Mutations in a nanobody designed against the AgiA carrier domain

The target was the carrier domain of the nonribosomal peptide synthetase AgiA from Aspergillus flavus: LPESPAERLLVATCANILGTTLHAVSMDSTFIALGGNSLLAMRLLAALRQEGMNCSLRDLLTPMTLGDVARAMSPSS

The starting binder was a 115-residue nanobody: QVQLQESGGGLVQAGGSLRLSCAASGSISSTAIYTWYRQAPGKQREWVATMDYEGDTVYASSVEGRFTLSRDNAKNTVYLQMNSLKPEDTAVYYCNLGQRGDQYWGQGTQVTVSS

Backbone model:
Amino acid sequence: LPESPAERLLVATCANILGTTLHAVSMDSTFIALGGNSLLAMRLLAALRQEGMNCSLRDLLTPMTLGDVARAMSPSS
Amino acid sequence: QVQLQESGGGLVQAGGSLRLSCAASGSISSTAIYTWYRQAPGKQREWVATMDYEGDTVYASSVEGRFTLSRDNAKNTVYLQMNSLKPEDTAVYYCNLGQRGDQYWGQGTQVTVSS
Repeated sequence: LPESPAERLLVATCANILGTTLHAVSMDSTFIALGGNSLLAMRLLAALRQEGMNCSLRDLLTPMTLGDVARAMSPSS
Repeated sequence: QVQLQESGGGLVQAGGSLRLSCAASGSISSTAIYTWYRQAPGKQREWVATMDYEGDTVYASSVEGRFTLSRDNAKNTVYLQMNSLKPEDTAVYYCNLGQRGDQYWGQGTQVTVSS
């Protein structure tokens, strides 16, 4: 289960964007493995930015786990 | 196609409770995901809680233990029970529905918590 604020936001937002369950969005999964693609990644980035968080498009489109993505996210300002 | 109507906001003293409702109508998918956000004047919008179509939930740390999501599938309505309210919970609360990559928003309901 997600623990940090960044992990919680990422799980919730991924589930919303991908149309899948919270349980399916594991911190050990990759965005691509969950059915993500470049269009959905751009939508995810936009949603995260509305919540004050920046995330790299590259991180979402490479085999980087969601746990690692959450750790790499930074506040926007 | 999808319309969301929030209700239940109001003025309440610190320590009190409110229950918000988000009634959804239109073409609602069986995989719809409901999310509550809130925004206070001059502040970044804040994610509050999300409920998936299996009924599992995740909460922001700032509200976990005080806020509870529930749903009534017969009414296509999601509820946010807010207990132990604090002045910092003061915000406009927005309901969001995500389905098939699309996002739908309600107009928001004001919650004001006085000290």

The site comprised helical target residues, including R8, A12, N16, L22 and E51, and loop residues such as P2 and G19 to T21. Binder CDR1 and CDR3 met target N16, CDR2 lay across R8, A12 and T20 to L22, and the framework reached R8 and E51. Numbering is sequential along each chain and follows no antibody scheme. Nothing here was measured: every structure and outcome was computed. Each design was made from, and compared with, the best one so far, called the working design.

V58L, in CDR2, was predicted to stabilize binding. The valine had rested against target R8, A12 and L22, whereas the leucine kept R8 and L22 and reached P2 and V11. The longer side chain probably filled this largely nonpolar patch better, although binder Q44 lost its packing with target E51, and binder T50 with A12. This became the working design.

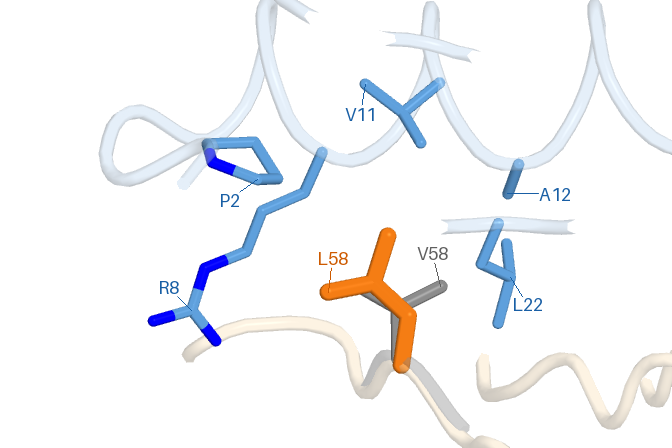
V58L beside target P2, R8, V11, A12 and L22, with the old side chain gray, the new one orange and target residues blue. Throughout, dashed lines are the polar contacts of just the one model drawn; only those that persist from model to model count as bonds in the text.

I33E, in CDR1, probably left the binder holding the target far less tightly, according to the prediction. The isoleucine had packed against target N16, but the glutamate only grazed A15, N16 and G19 to T21. A carboxylate is costly to draw out of water, and this uncharged stretch apparently offered little in return. I33 was kept.

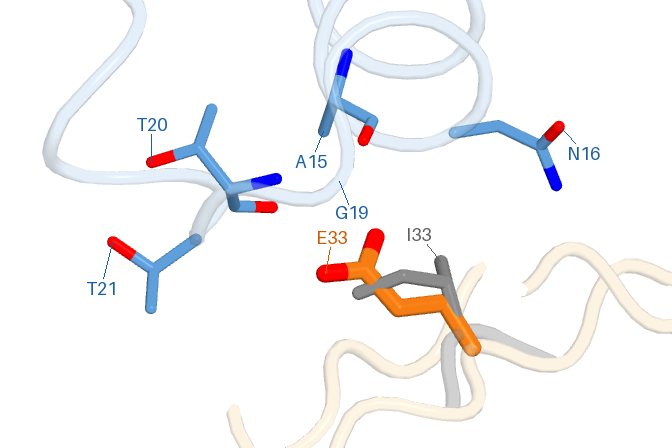
I33E with target A15, N16, G19, T20 and T21.

The model suggested that I33R lowered affinity. The arginine hydrogen-bonded to the side chain and backbone of target N16 and lay against N16 and G19, while binder N96 lost its own bond to N16. The added bonds brought no net benefit, so a charge of either sign seemed poorly suited to position 33. The mutation was dropped.

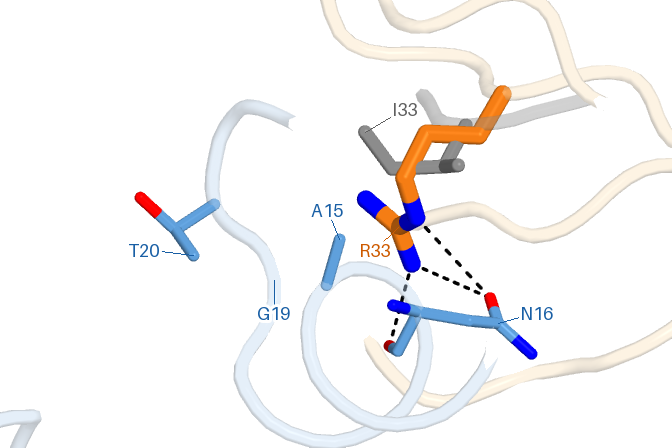
I33R with target A15, N16, G19 and T20.

The binder with Y59K, in CDR2, was predicted to roughly match the working design. Both residues bonded to target R8 through their own backbone, which plausibly made the side chain unimportant. Contacts appeared elsewhere, from binder I33 to target A15, T35 to N16 and Q44 to E51, without changing the outcome. Y59 stayed.

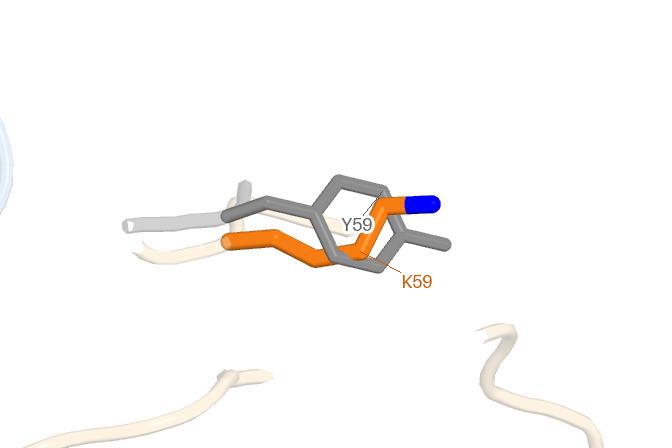
Y59K, with no target residue near enough to be drawn.

Judged against the working design, D56L in CDR2 conferred diminished predicted binding. The aspartate had both touched and hydrogen-bonded to target H23, and the leucine could only touch it. Losing that polar pairing seemed to outweigh bonds gained from binder T35 to target N16 and between the backbones of binder R45 and target Q50. D56 was retained.

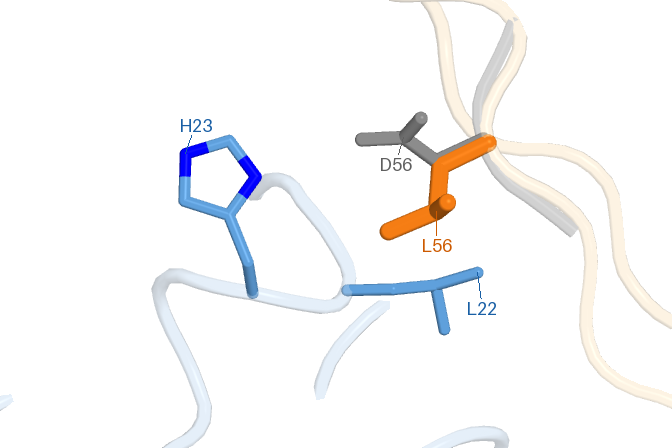
D56L with target L22 and H23.

G98N+G101L, in CDR3, was computed to be stabilizing for binding. G98 had hardly reached target N16, whereas the asparagine packed against it and bonded to its backbone. Position 101 exchanged a backbone hydrogen bond to target R43 for leucine packing on L18, and binder I33 gained contact with target T20. Side chains in place of glycines may have added surface and stiffened the loop, but neither mutation was tested alone. Both entered the working design.

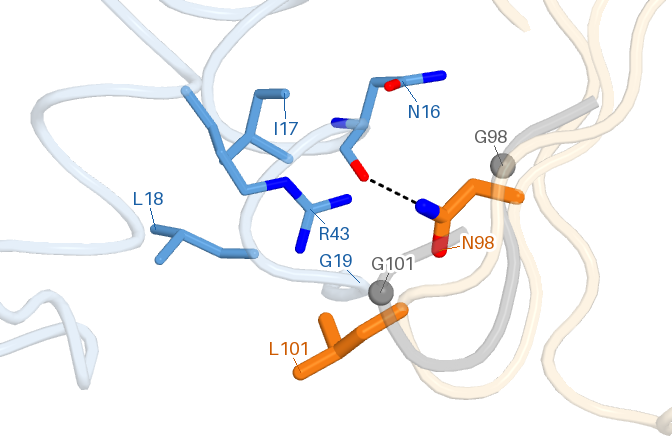
G98N+G101L with target N16, I17, L18, G19 and R43.

D52W, in CDR2, was expected to leave the binder attached far less tightly. The aspartate had sat against target T21 and L22 and bonded to the L22 backbone. The tryptophan kept that packing and added A15, but bonded to the T20 backbone instead. Its bulk probably displaced its neighbors, since binder Y53 came away from target T20 and T21, and I33 from T20. It was not adopted.

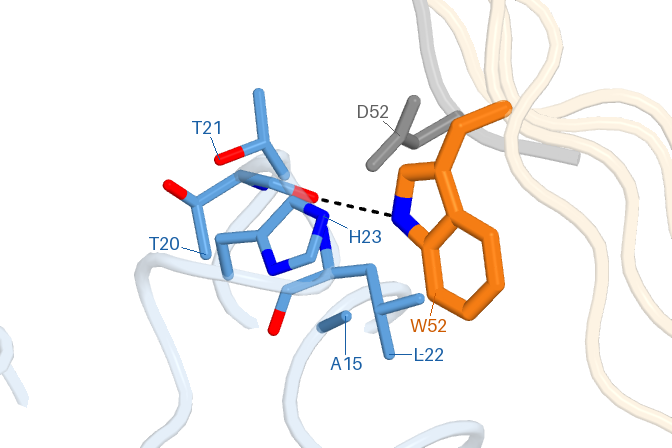
D52W with target A15 and T20 to H23.

Modelling suggested that Y53H+N98H left affinity far lower than before. In CDR2, the smaller histidine only brushed target T20 and T21, where the tyrosine had packed. In CDR3, H98 preserved the asparagine's contacts with target N16 and added a hydrogen bond, but binder N96 and Q103 lost their bonds to N16, and I33 left T20. Either mutation could have been responsible, and both were discarded.

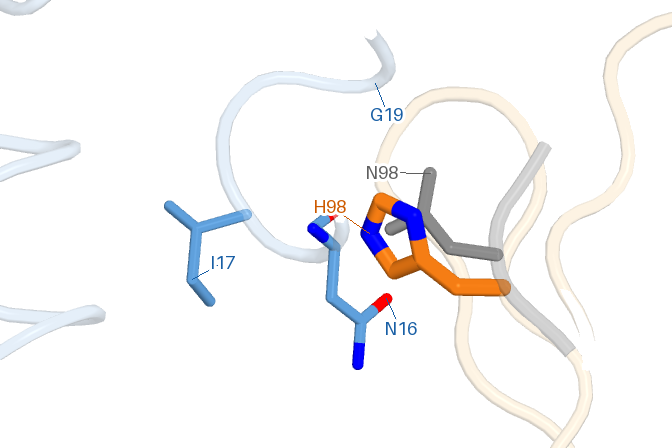
N98H with target N16, I17 and G19.

The binder with D52N+L101M was predicted to underperform the working design by a wide margin. It could not be placed reliably on the target, so its contacts were unknown. Previously, D52 had bonded to the target L22 backbone and L101 had packed against L18. An amide accepts hydrogen bonds less strongly than a carboxylate, which may have mattered, but the methionine's share could not be separated. Neither was kept.

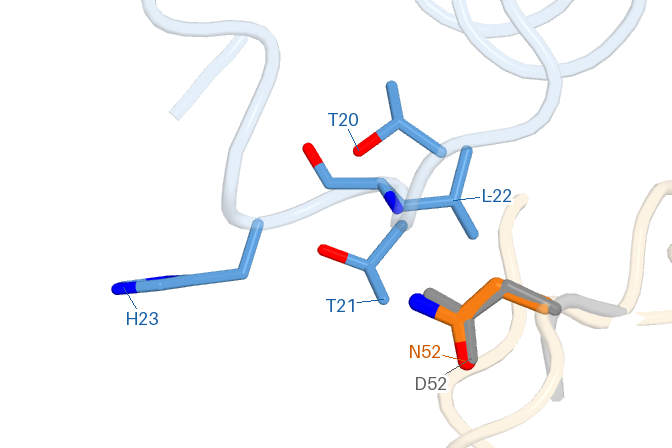
D52N overlaid on the earlier design's pose, with target T20 to H23.

Relative to the working design, L58S greatly diminished predicted binding. The leucine had by then covered target P2, R8, V11, A12 and L22, and the serine variant gave no dependable binding arrangement. Serine was presumably too small and polar for this patch, consistent with the earlier advantage of leucine over valine. L58 remained.

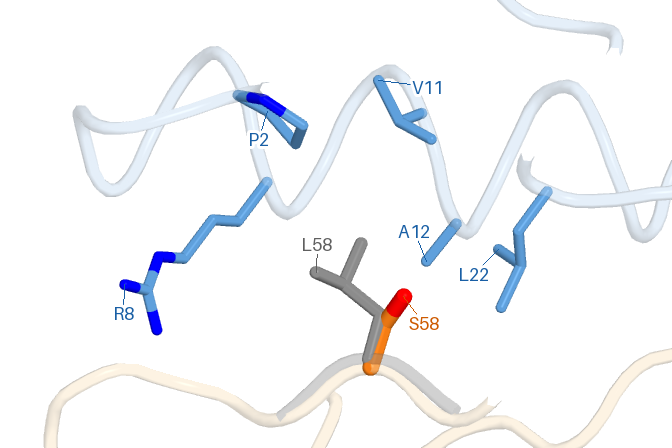
L58S superimposed on the earlier design's pose, with target P2, R8, V11, A12 and L22.

I33H was predicted to be about neutral for binding. The isoleucine now lay against target G19 and T20, whereas the histidine packed with A15 and N16 and bonded to N16 and the T20 backbone. Binder Q44 gained contacts with target Q50 and E51, and S61 bonded to R8, but N96 and Q103 released N16. Position 33 thus appeared to tolerate a polar residue that, unlike glutamate or arginine, is mostly uncharged. I33 was left in place.

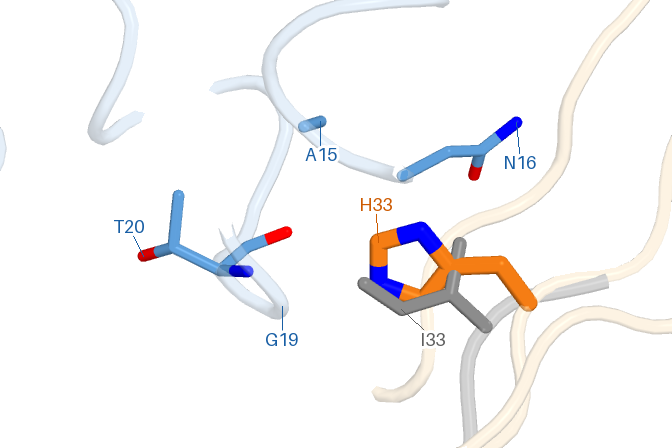
I33H with target A15, N16, G19 and T20.

T50G+D52N, both in CDR2, probably left the binder gripping much less tightly, as modelled. No trustworthy pose emerged. T50 had made only glancing contact with target A12 and L22, while D52 had bonded to the L22 backbone. A second large loss involving D52N cast suspicion on it, but it was never tested alone, and glycine could have loosened the binder's strand. The pair was set aside.

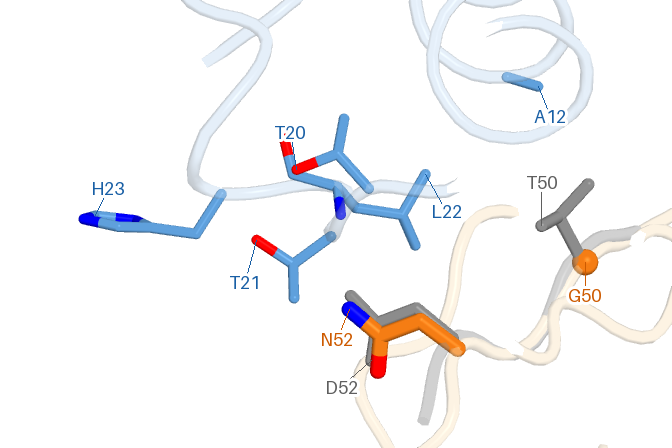
T50G+D52N laid over the earlier design's pose, with target A12 and T20 to H23.

The model indicated that E54Y, in CDR2, left affinity much lower. The glutamate had merely packed against target T21, and the tyrosine variant's position on the target was uncertain. That modest contact did not explain so large an effect. E54 was kept.

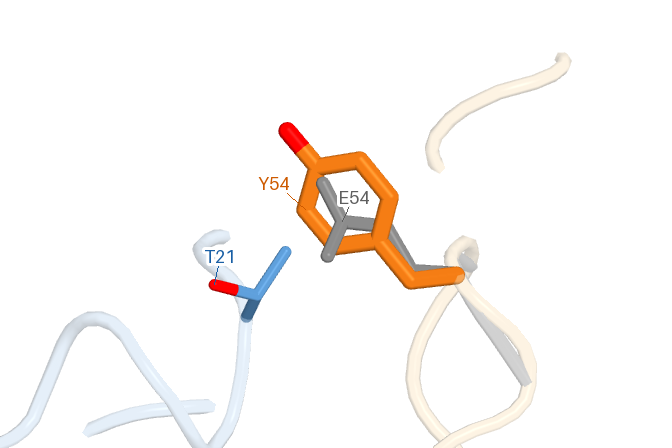
E54Y placed on the earlier design's pose, with target T21.

The binder with T35N, in CDR1, was predicted to outbind the working design. Both residues hydrogen-bonded to target N16, but the asparagine's amide reaches farther and may have paired with it more favorably. Binder I33 shifted from target T20 to N16, and Q44 gained a bond to the Q50 backbone and packing with E51. N96 and Q103 lost their bonds to N16, which therefore seemed dispensable. T35N joined the working design.

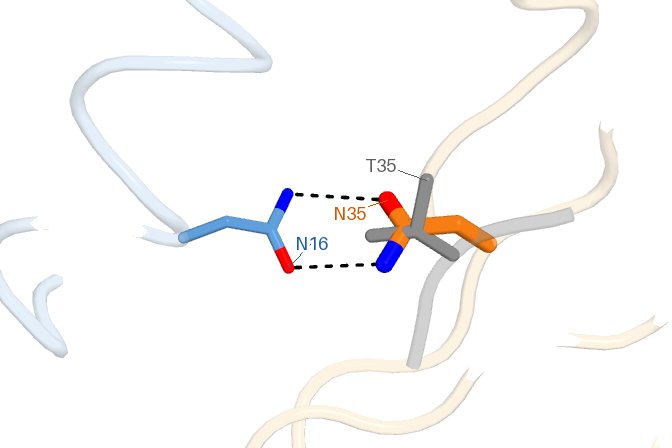
T35N with target N16.

Against this working design, L58R+Y59E conferred sharply diminished predicted binding. The complex could not be modelled with confidence. L58 had covered the nonpolar patch, and Y59 had bonded to target R8 through its backbone. Because position 59 had tolerated lysine, the likelier cause was an arginine placed on that patch beside the positive R8, although Y59E could not be excluded. Neither was carried forward.

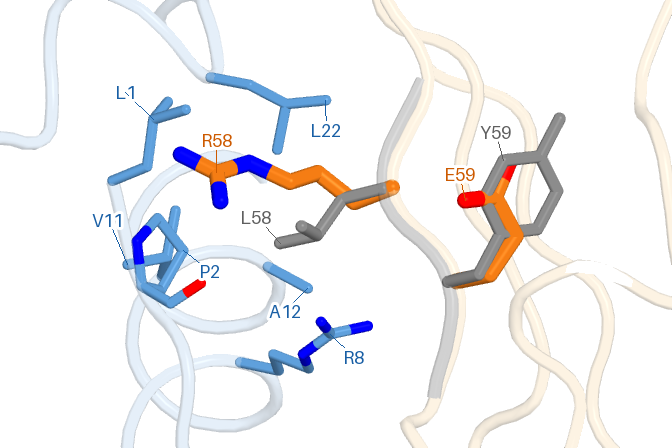
L58R+Y59E overlaid on the earlier design's pose, with target L1, P2, R8, V11, A12 and L22.

N35D was computed to be strongly destabilizing for binding. The asparagine had bonded to target N16, and the aspartate variant had no credible placement. Aspartate is similar in shape, but it is charged and, unlike asparagine or threonine, cannot donate a side-chain hydrogen bond. Either difference could have accounted for the loss. N35 was retained.

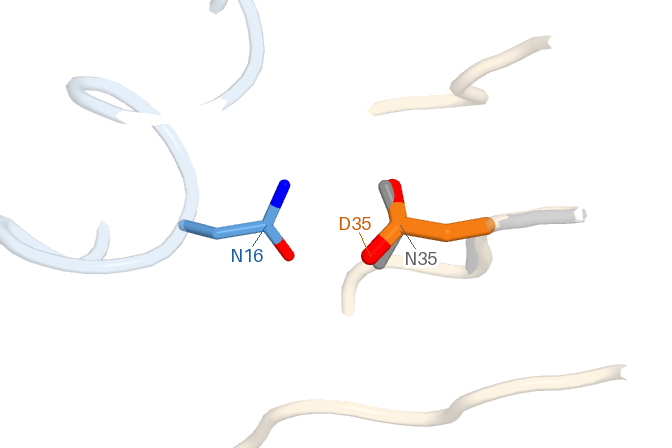
N35D superimposed on the earlier design's pose, with target N16.

The best design overall carried T35N+V58L+G98N+G101L. It was predicted to bind far better than the starting nanobody, with a confidently modelled interface: QVQLQESGGGLVQAGGSLRLSCAASGSISSTAIYNWYRQAPGKQREWVATMDYEGDTLYASSVEGRFTLSRDNAKNTVYLQMNSLKPEDTAVYYCNLNQRLDQYWGQGTQVTVSS

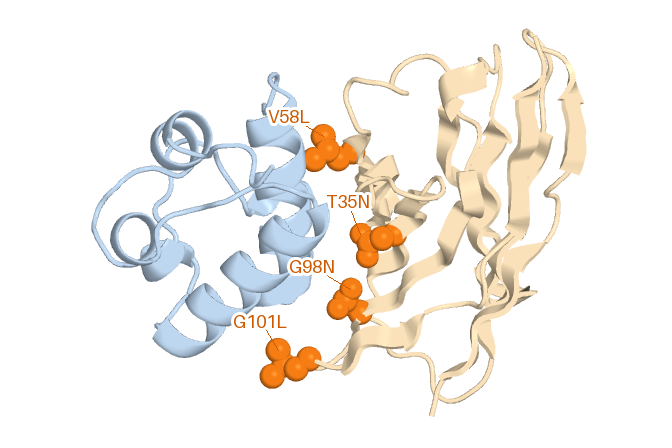
The final complex, with the target pale blue, the binder pale orange and the side chains that differ from the start as orange spheres.

The predictions favored a leucine-sized nonpolar side chain at binder position 58, covering target P2, R8, V11, A12 and L22. Around target N16 they favored uncharged residues: asparagine at 35 and isoleucine or histidine at 33. N98 and L101 were favored as a pair, although in the final model L101 bonded to target R43 through its backbone and no longer packed on L18. Along target T20 to H23, they favored keeping D52 for its bond to the L22 backbone, together with Y53, E54 and D56. The framework contacts were never tested by mutation but persisted, with binder W47 against target R8, L9 and A12, Y37 and Q44 against E51, and salt bridges from R45 to E51 and E64 to R8.

The predictions disfavored charge at binder position 33, aspartate at 35, a small polar residue at 58, bulky aromatics at 52 or 54, and leucine at 56. D52N, Y53H and L58R appeared only in combinations that fared poorly, so the evidence against each was weaker. Additional hydrogen bonds to target N16 did not by themselves improve predicted binding.